# Side-chain replacements in a nanobody against a Streptomyces DUF1876 protein

The starting design was a nanobody (VHH) that lay along a helix of its target, a DUF1876 domain-containing protein from Streptomyces. All structures and binding effects described here were computed, and none was measured.

Target sequence: MEAKQWTVQIYLTEDGDETHARAVLSTRDTSTLTGRGTARRNPVDRPVPEIGDELAAGRALEDLAVRLHDVATDDIIQLAGPART

Starting nanobody: QVQLVESGGGLVQPGGSLRLSCAASGSTSRISTMGWYRQAPGEQRESVASMSKFGRTRYADSVKGRFTISRDNAKNTVALQMNSLKPEDTAVYYCHAAGFLGSTFFQYWGQGTQVTVSS

Backbone model:
Amino acid sequence: MEAKQWTVQIYLTEDGDETHARAVLSTRDTSTLTGRGTARRNPVDRPVPEIGDELAAGRALEDLAVRLHDVATDDIIQLAGPART
Amino acid sequence: QVQLVESGGGLVQPGGSLRLSCAASGSTSRISTMGWYRQAPGEQRESVASMSKFGRTRYADSVKGRFTISRDNAKNTVALQMNSLKPEDTAVYYCHAAGFLGSTFFQYWGQGTQVTVSS
Repeated sequence: MEAKQWTVQIYLTEDGDETHARAVLSTRDTSTLTGRGTARRNPVDRPVPEIGDELAAGRALEDLAVRLHDVATDDIIQLAGPART
Repeated sequence: QVQLVESGGGLVQPGGSLRLSCAASGSTSRISTMGWYRQAPGEQRESVASMSKFGRTRYADSVKGRFTISRDNAKNTVALQMNSLKPEDTAVYYCHAAGFLGSTFFQYWGQGTQVTVSS
């Protein structure tokens, strides 16, 4: 019934052999959460810029997902209290 | 399966210090939040301190400024430094770990370690 929209923006920078990605989750108000990923070009590989971008961005999104579950875990603990299992 | 083992409890005089430690073993890769609860006889178990995987901490008001939680994610350990201890801190202290496995929320508890603050 209720629709919500969240936005993820991915920022990529290159520093020598490394590509760095930040995946920034913005929720409704001012809340943000950032995942980070890095890819390093193997010195024996041919330079293929898109692979570095794809790997770094993918790792940033994976890191963001882990961090989001961490927030959810903390929120559940705060609201429900400890449960016996 | 996660096993939590506490250590560091004991008897201490008011104003003293103790350091509790907890080691997690087993399937620890999905643990997110670790922390400490305590329960005095006849009381409900209450949260003392917690730390998320990425360093966000929470403390009960009664222990702020006196207790410090720290965590070593590589060793899957959490510690509680307890300073300026008071008789009302007397309780069994339990290690706690929580997280998600897929869509399933899980929690695990240690067996507890007794802390007694008595003059």

Numbering is sequential along each chain, without an antibody scheme. The nanobody's CDR1 and CDR2 met the helix around target residues D70 and D74, while CDR3 covered A72, T73, I76 and I77. Framework residues Y37 and W109 rested on target P82, in the loop beyond. Each round was compared with the reference, the best design up to that point.

## 1. S52Y/A98Y

Carrying S52Y/A98Y, the binder was predicted to interact far more weakly than the reference. S52 in CDR2 had hydrogen-bonded to target D70, and A98 in CDR3 had lain against target I77. The variant could not be placed reliably, perhaps because one or both tyrosines lacked room.

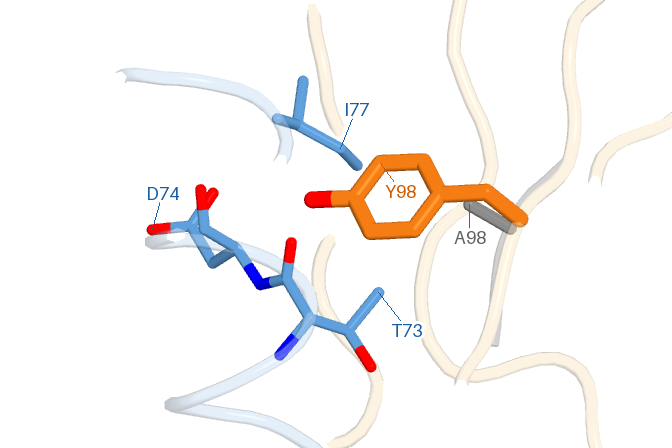
A98Y overlaid on the earlier pose near target T73, D74 and I77, with the old side chain gray, the new one orange and target residues blue. In every panel, a dashed line is a polar contact in that particular model; the discussion ignores those that don't recur across predictions.

## 2. S32R/S52R

The model suggested that S32R/S52R left affinity much lower than before. Both serines had hydrogen-bonded to target D70, and S32 in CDR1 also touched T73. Arginine complements aspartate in charge, but no dependable pose emerged, so its length may have been the obstacle at either site.

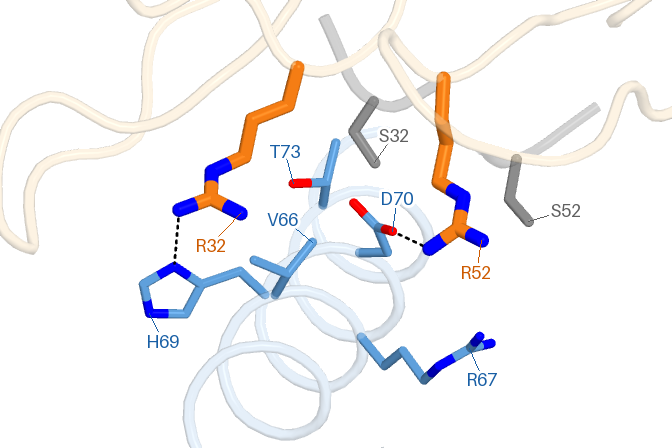
S32R/S52R with target V66, R67, H69, D70 and T73.

## 3. R56V

The R56V variant showed essentially unchanged predicted binding. R56 in CDR2 had formed a salt bridge with target D74, whereas valine made no lasting contact. That bridge seemed dispensable here, possibly because binder R58 also paired with D74.

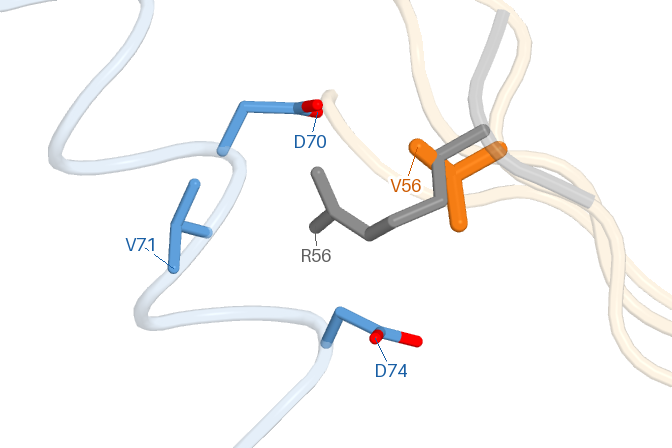
R56V with target D70, V71 and D74.

## 4. R58N

As a result of R58N, predicted affinity was neither gained nor lost. Asparagine gave up this CDR2 position's salt bridge to target D74 but still touched Q78. Binder S50 gained a hydrogen bond to Q78, which may have compensated.

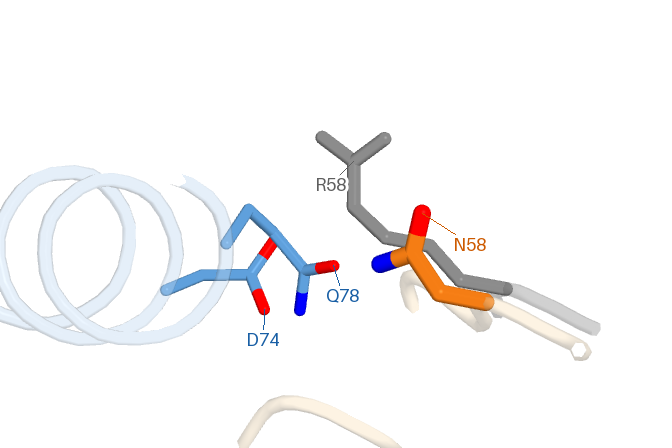
R58N with target D74 and Q78.

## 5. T33S/G99D

For T33S/G99D, computed binding was steady. Serine preserved the CDR1 contact with target I77, and aspartate in CDR3, like glycine, only grazed the helix. Elsewhere, gains such as a salt bridge from binder R58 to target D75 may have offset packing lost by binder S32 and H96.

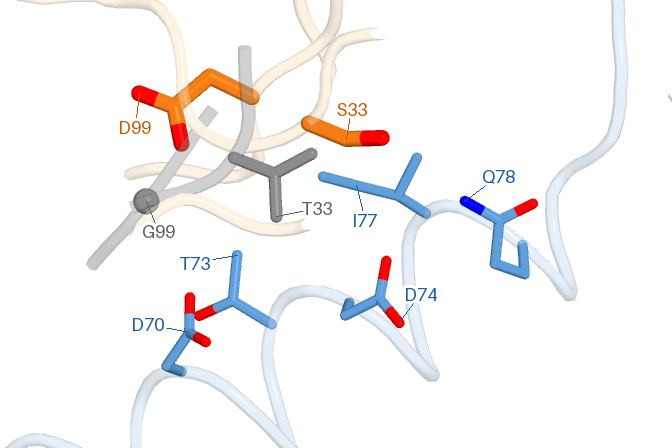
T33S/G99D with target D70, T73, D74, I77 and Q78.

## 6. T33H/G99T

When introduced into this binder, T33H/G99T impaired predicted binding and left the pose uncertain. Histidine may have been too large for the space threonine had filled against target I77, or branched threonine may have strained CDR3 near target T73. The pair did not distinguish these possibilities.

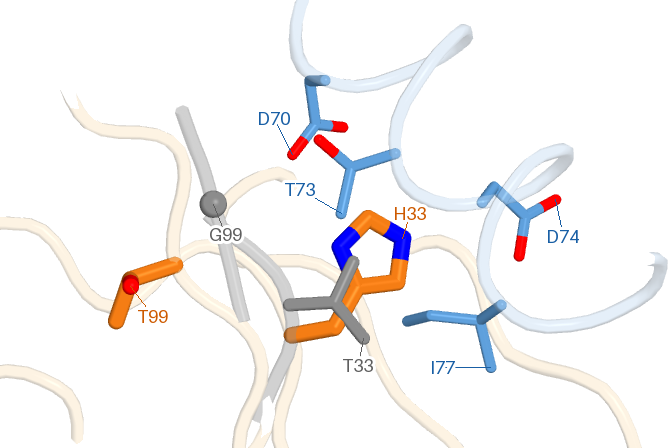
T33H/G99T with target D70, T73, D74 and I77.

## 7. F54Q

Carrying F54Q, the binder roughly matched the reference in modelled affinity. The CDR2 phenylalanine had covered target V66, R67 and D70, while glutamine merely brushed D70. Binder S52 and K53 also lost their hydrogen bonds to D70. The contacts did not explain why this cost so little.

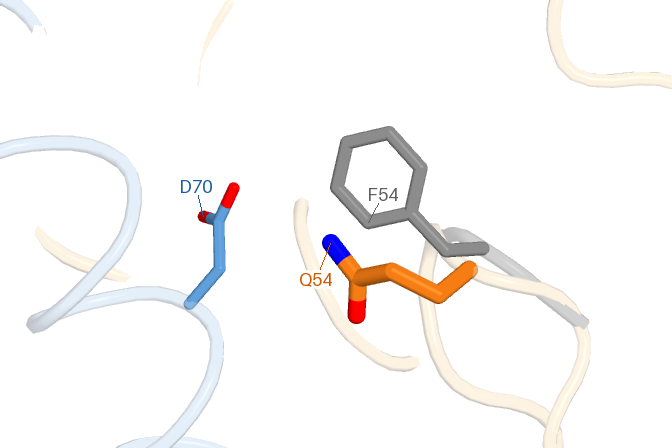
F54Q near target D70, with the old binder overlaid on the new pose.

## 8. F100W

The model suggested that F100W lowered affinity. F100 in CDR3 had nestled against target A72, T73 and I76. Tryptophan yielded no trustworthy pose, which hinted that this surface could not accommodate a larger ring system.

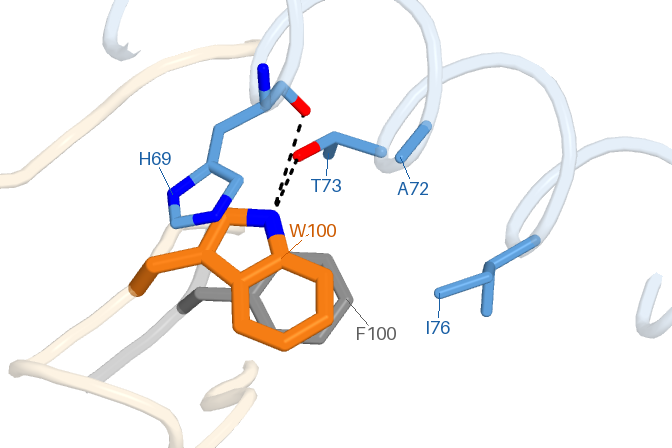
F100W with target H69, A72, T73 and I76.

## 9. S52G

The S52G variant showed improved predicted binding and became the reference. Glycine surrendered the serine's hydrogen bond to target D70, but binder R56 now formed a salt bridge with that aspartate. Removing the side chain plausibly opened the way for a charged partner, consistent with the poor results of pairs that enlarged position 52.

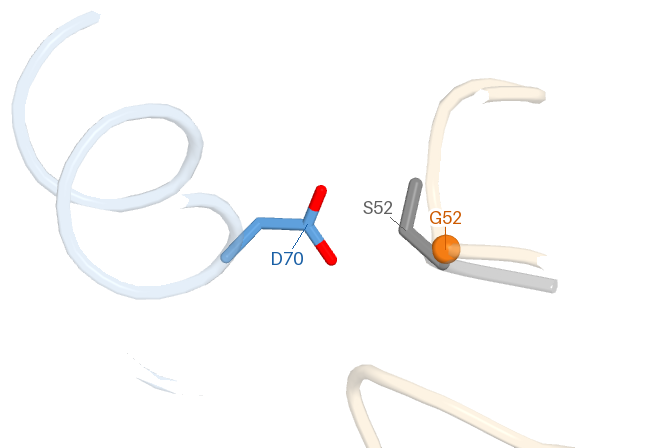
S52G with target D70.

## 10. R58K/Q107H

As a result of R58K/Q107H, much predicted affinity was lost, and the pose became unreliable. R58 had paired with target D74 and touched Q78, while Q107 in CDR3 had only skimmed target T85. Lysine retains the charge without arginine's broad, flat end group, but either replacement could have been responsible.

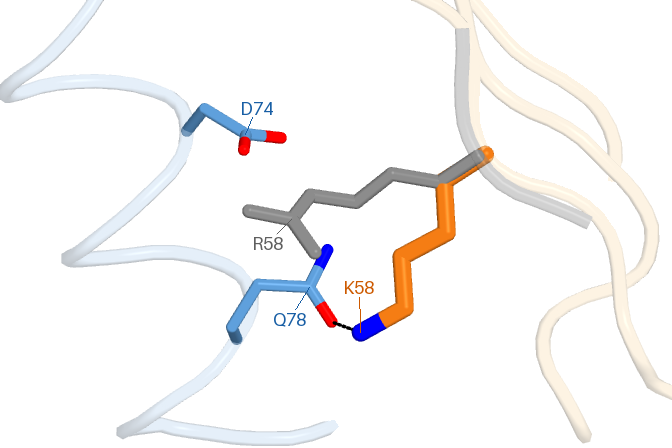
R58K with target D74 and Q78.

## 11. R56Y

For R56Y, computed binding was far lower, with no credible pose. In the new reference, R56 paired with target D70 and lay across V71 and D74. Tyrosine could not supply that charge, and its rigid ring may also have crowded the site.

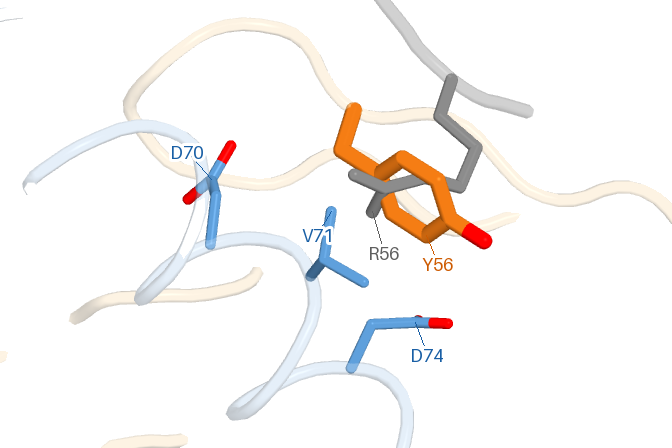
R56Y with target D70, V71 and D74.

## 12. F105L

When introduced into this binder, F105L severely impaired predicted binding. F105 in CDR3 had rested on target T73 and I76, and the leucine variant could not be positioned with confidence. Hydrophobicity alone seemed insufficient, and the ring's broad face probably mattered.

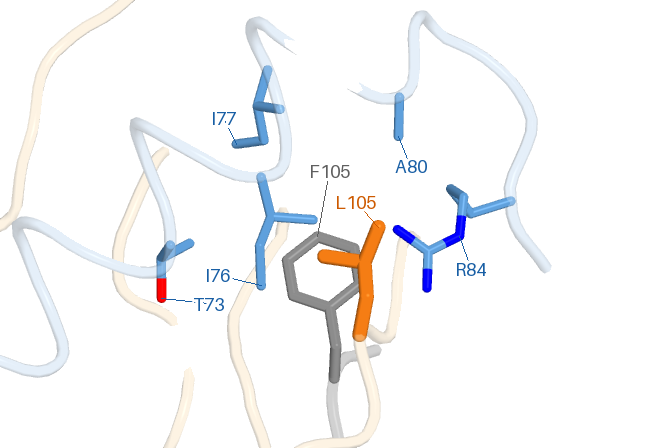
F105L overlaid on the earlier pose near target T73, I76, I77, A80 and R84.

## 13. R56A

Carrying R56A, the binder formed a weaker predicted interaction than the reference. Alanine had no persistent target contact and lost the salt bridge to D70. Valine had been tolerated before S52G, so the arginine apparently became important once it engaged D70.

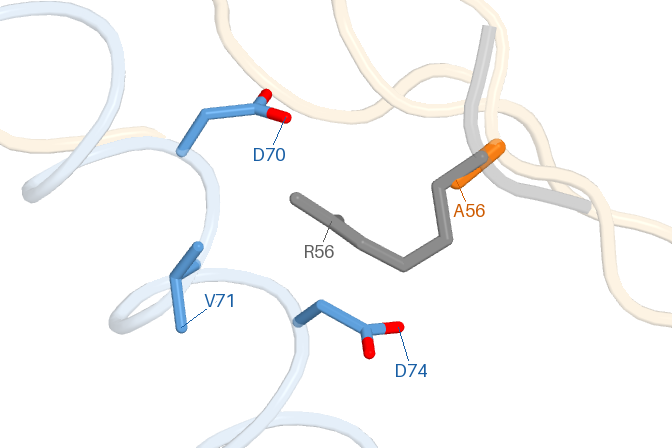
R56A with target D70, V71 and D74.

## 14. F100L/T104D

The model suggested that F100L/T104D raised affinity, and both CDR3 replacements were carried forward. Leucine lay on target H69 instead of A72, T73 and I76, and binder S32 traded packing on target D70 for a hydrogen bond. Position 104 made no stable contact before or after. The smaller leucine may have let the loop settle, although an indirect effect of the aspartate remained possible.

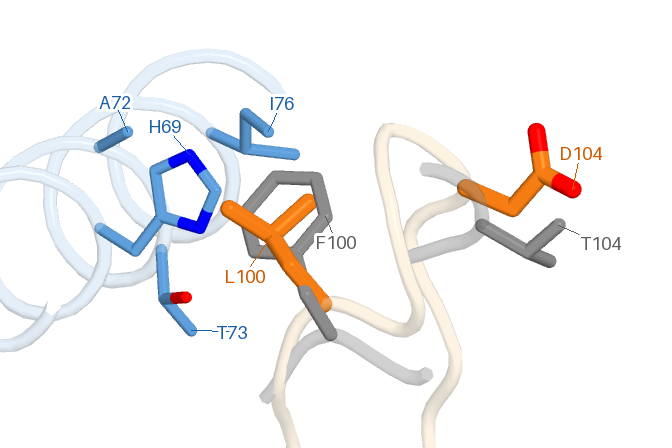
F100L/T104D with target H69, A72, T73 and I76.

## 15. G99N/G102P

The G99N/G102P variant showed greatly reduced predicted binding. Asparagine still only grazed target T73, while proline pressed on H69 more fully than glycine had, and the backbone of binder L101 gained a hydrogen bond to H69. These added contacts did not explain the decline. Replacing two flexible glycines may have strained CDR3.

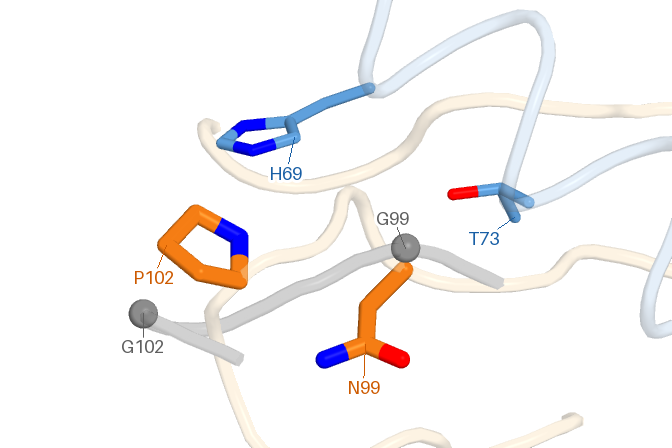
G99N/G102P with target H69 and T73.

## 16. S32N/Q107E

As a result of S32N/Q107E, predicted affinity was gained, and this variant became the reference. In place of serine's hydrogen bond to target D70, the longer asparagine bonded to T73 and the H69 backbone while resting against D70. Glutamate formed a salt bridge with target R84, where glutamine had only brushed T85. Binder Y37 also engaged R84, and Q44 touched target A83. Either replacement, or both, could have supplied the benefit.

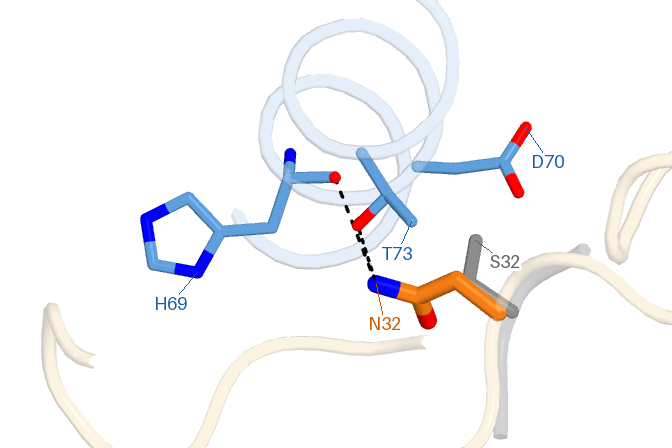
S32N with target H69, D70 and T73.

## 17. R58K

For R58K alone, computed binding was lower. Lysine still touched target D74 but lost both the salt bridge and the contact with Q78, so charge alone evidently did not replace arginine. The asparagine tolerated in an earlier background had kept the Q78 contact, which may account for the difference.

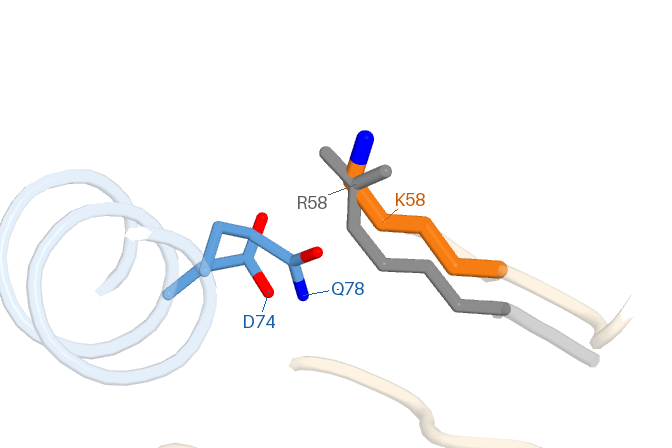
R58K with target D74 and Q78.

## 18. H96L/F105M

When introduced into this binder, H96L/F105M sharply impaired predicted binding and gave no convincing pose. In CDR3, H96 had contacted target I77, and F105 had covered I76 and I77. Losing the phenylalanine ring was a plausible cause, given F105L, although H96L may have contributed.

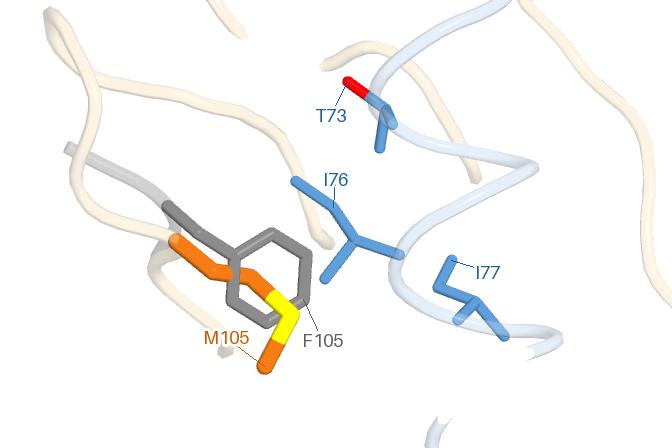
F105M overlaid on the earlier pose near target T73, I76 and I77.

## The final design and the target's preferences

The best design came from round 16 and carried S32N/S52G/F100L/T104D/Q107E. Its predicted binding was far better than that of the starting nanobody, with moderate confidence in the modelled interface.

Final nanobody: QVQLVESGGGLVQPGGSLRLSCAASGSTSRINTMGWYRQAPGEQRESVASMGKFGRTRYADSVKGRFTISRDNAKNTVALQMNSLKPEDTAVYYCHAAGLLGSDFFEYWGQGTQVTVSS

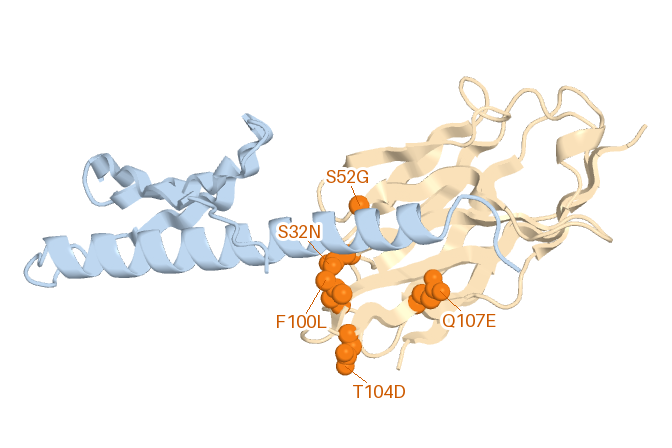
The final complex, with the target pale blue, the binder pale orange and side chains that differ from the start as orange spheres.

At the helix's acidic residues, the predictions favored glycine at binder position 52 together with arginine at 56 to pair with target D70, and arginine over lysine at 58 for D74 and Q78. At target I76 and I77, they favored keeping binder F105, flanked by H96 and small residues at 33 and 98. Asparagine at 32 for hydrogen bonding to the helix, leucine at 100 against target H69 and glutamate at 107 opposite target R84 were also favored, although each arrived in a pair, as did D104. Binder F54 contributed less than its contacts implied.

The predictions argued against tryptophan at 100, against losing R56 once it reached D70, and against leucine at 105. Less certainly, they discouraged bulky side chains at 32, 33, 52 and 98, and replacing the CDR3 glycines at 99 and 102 together.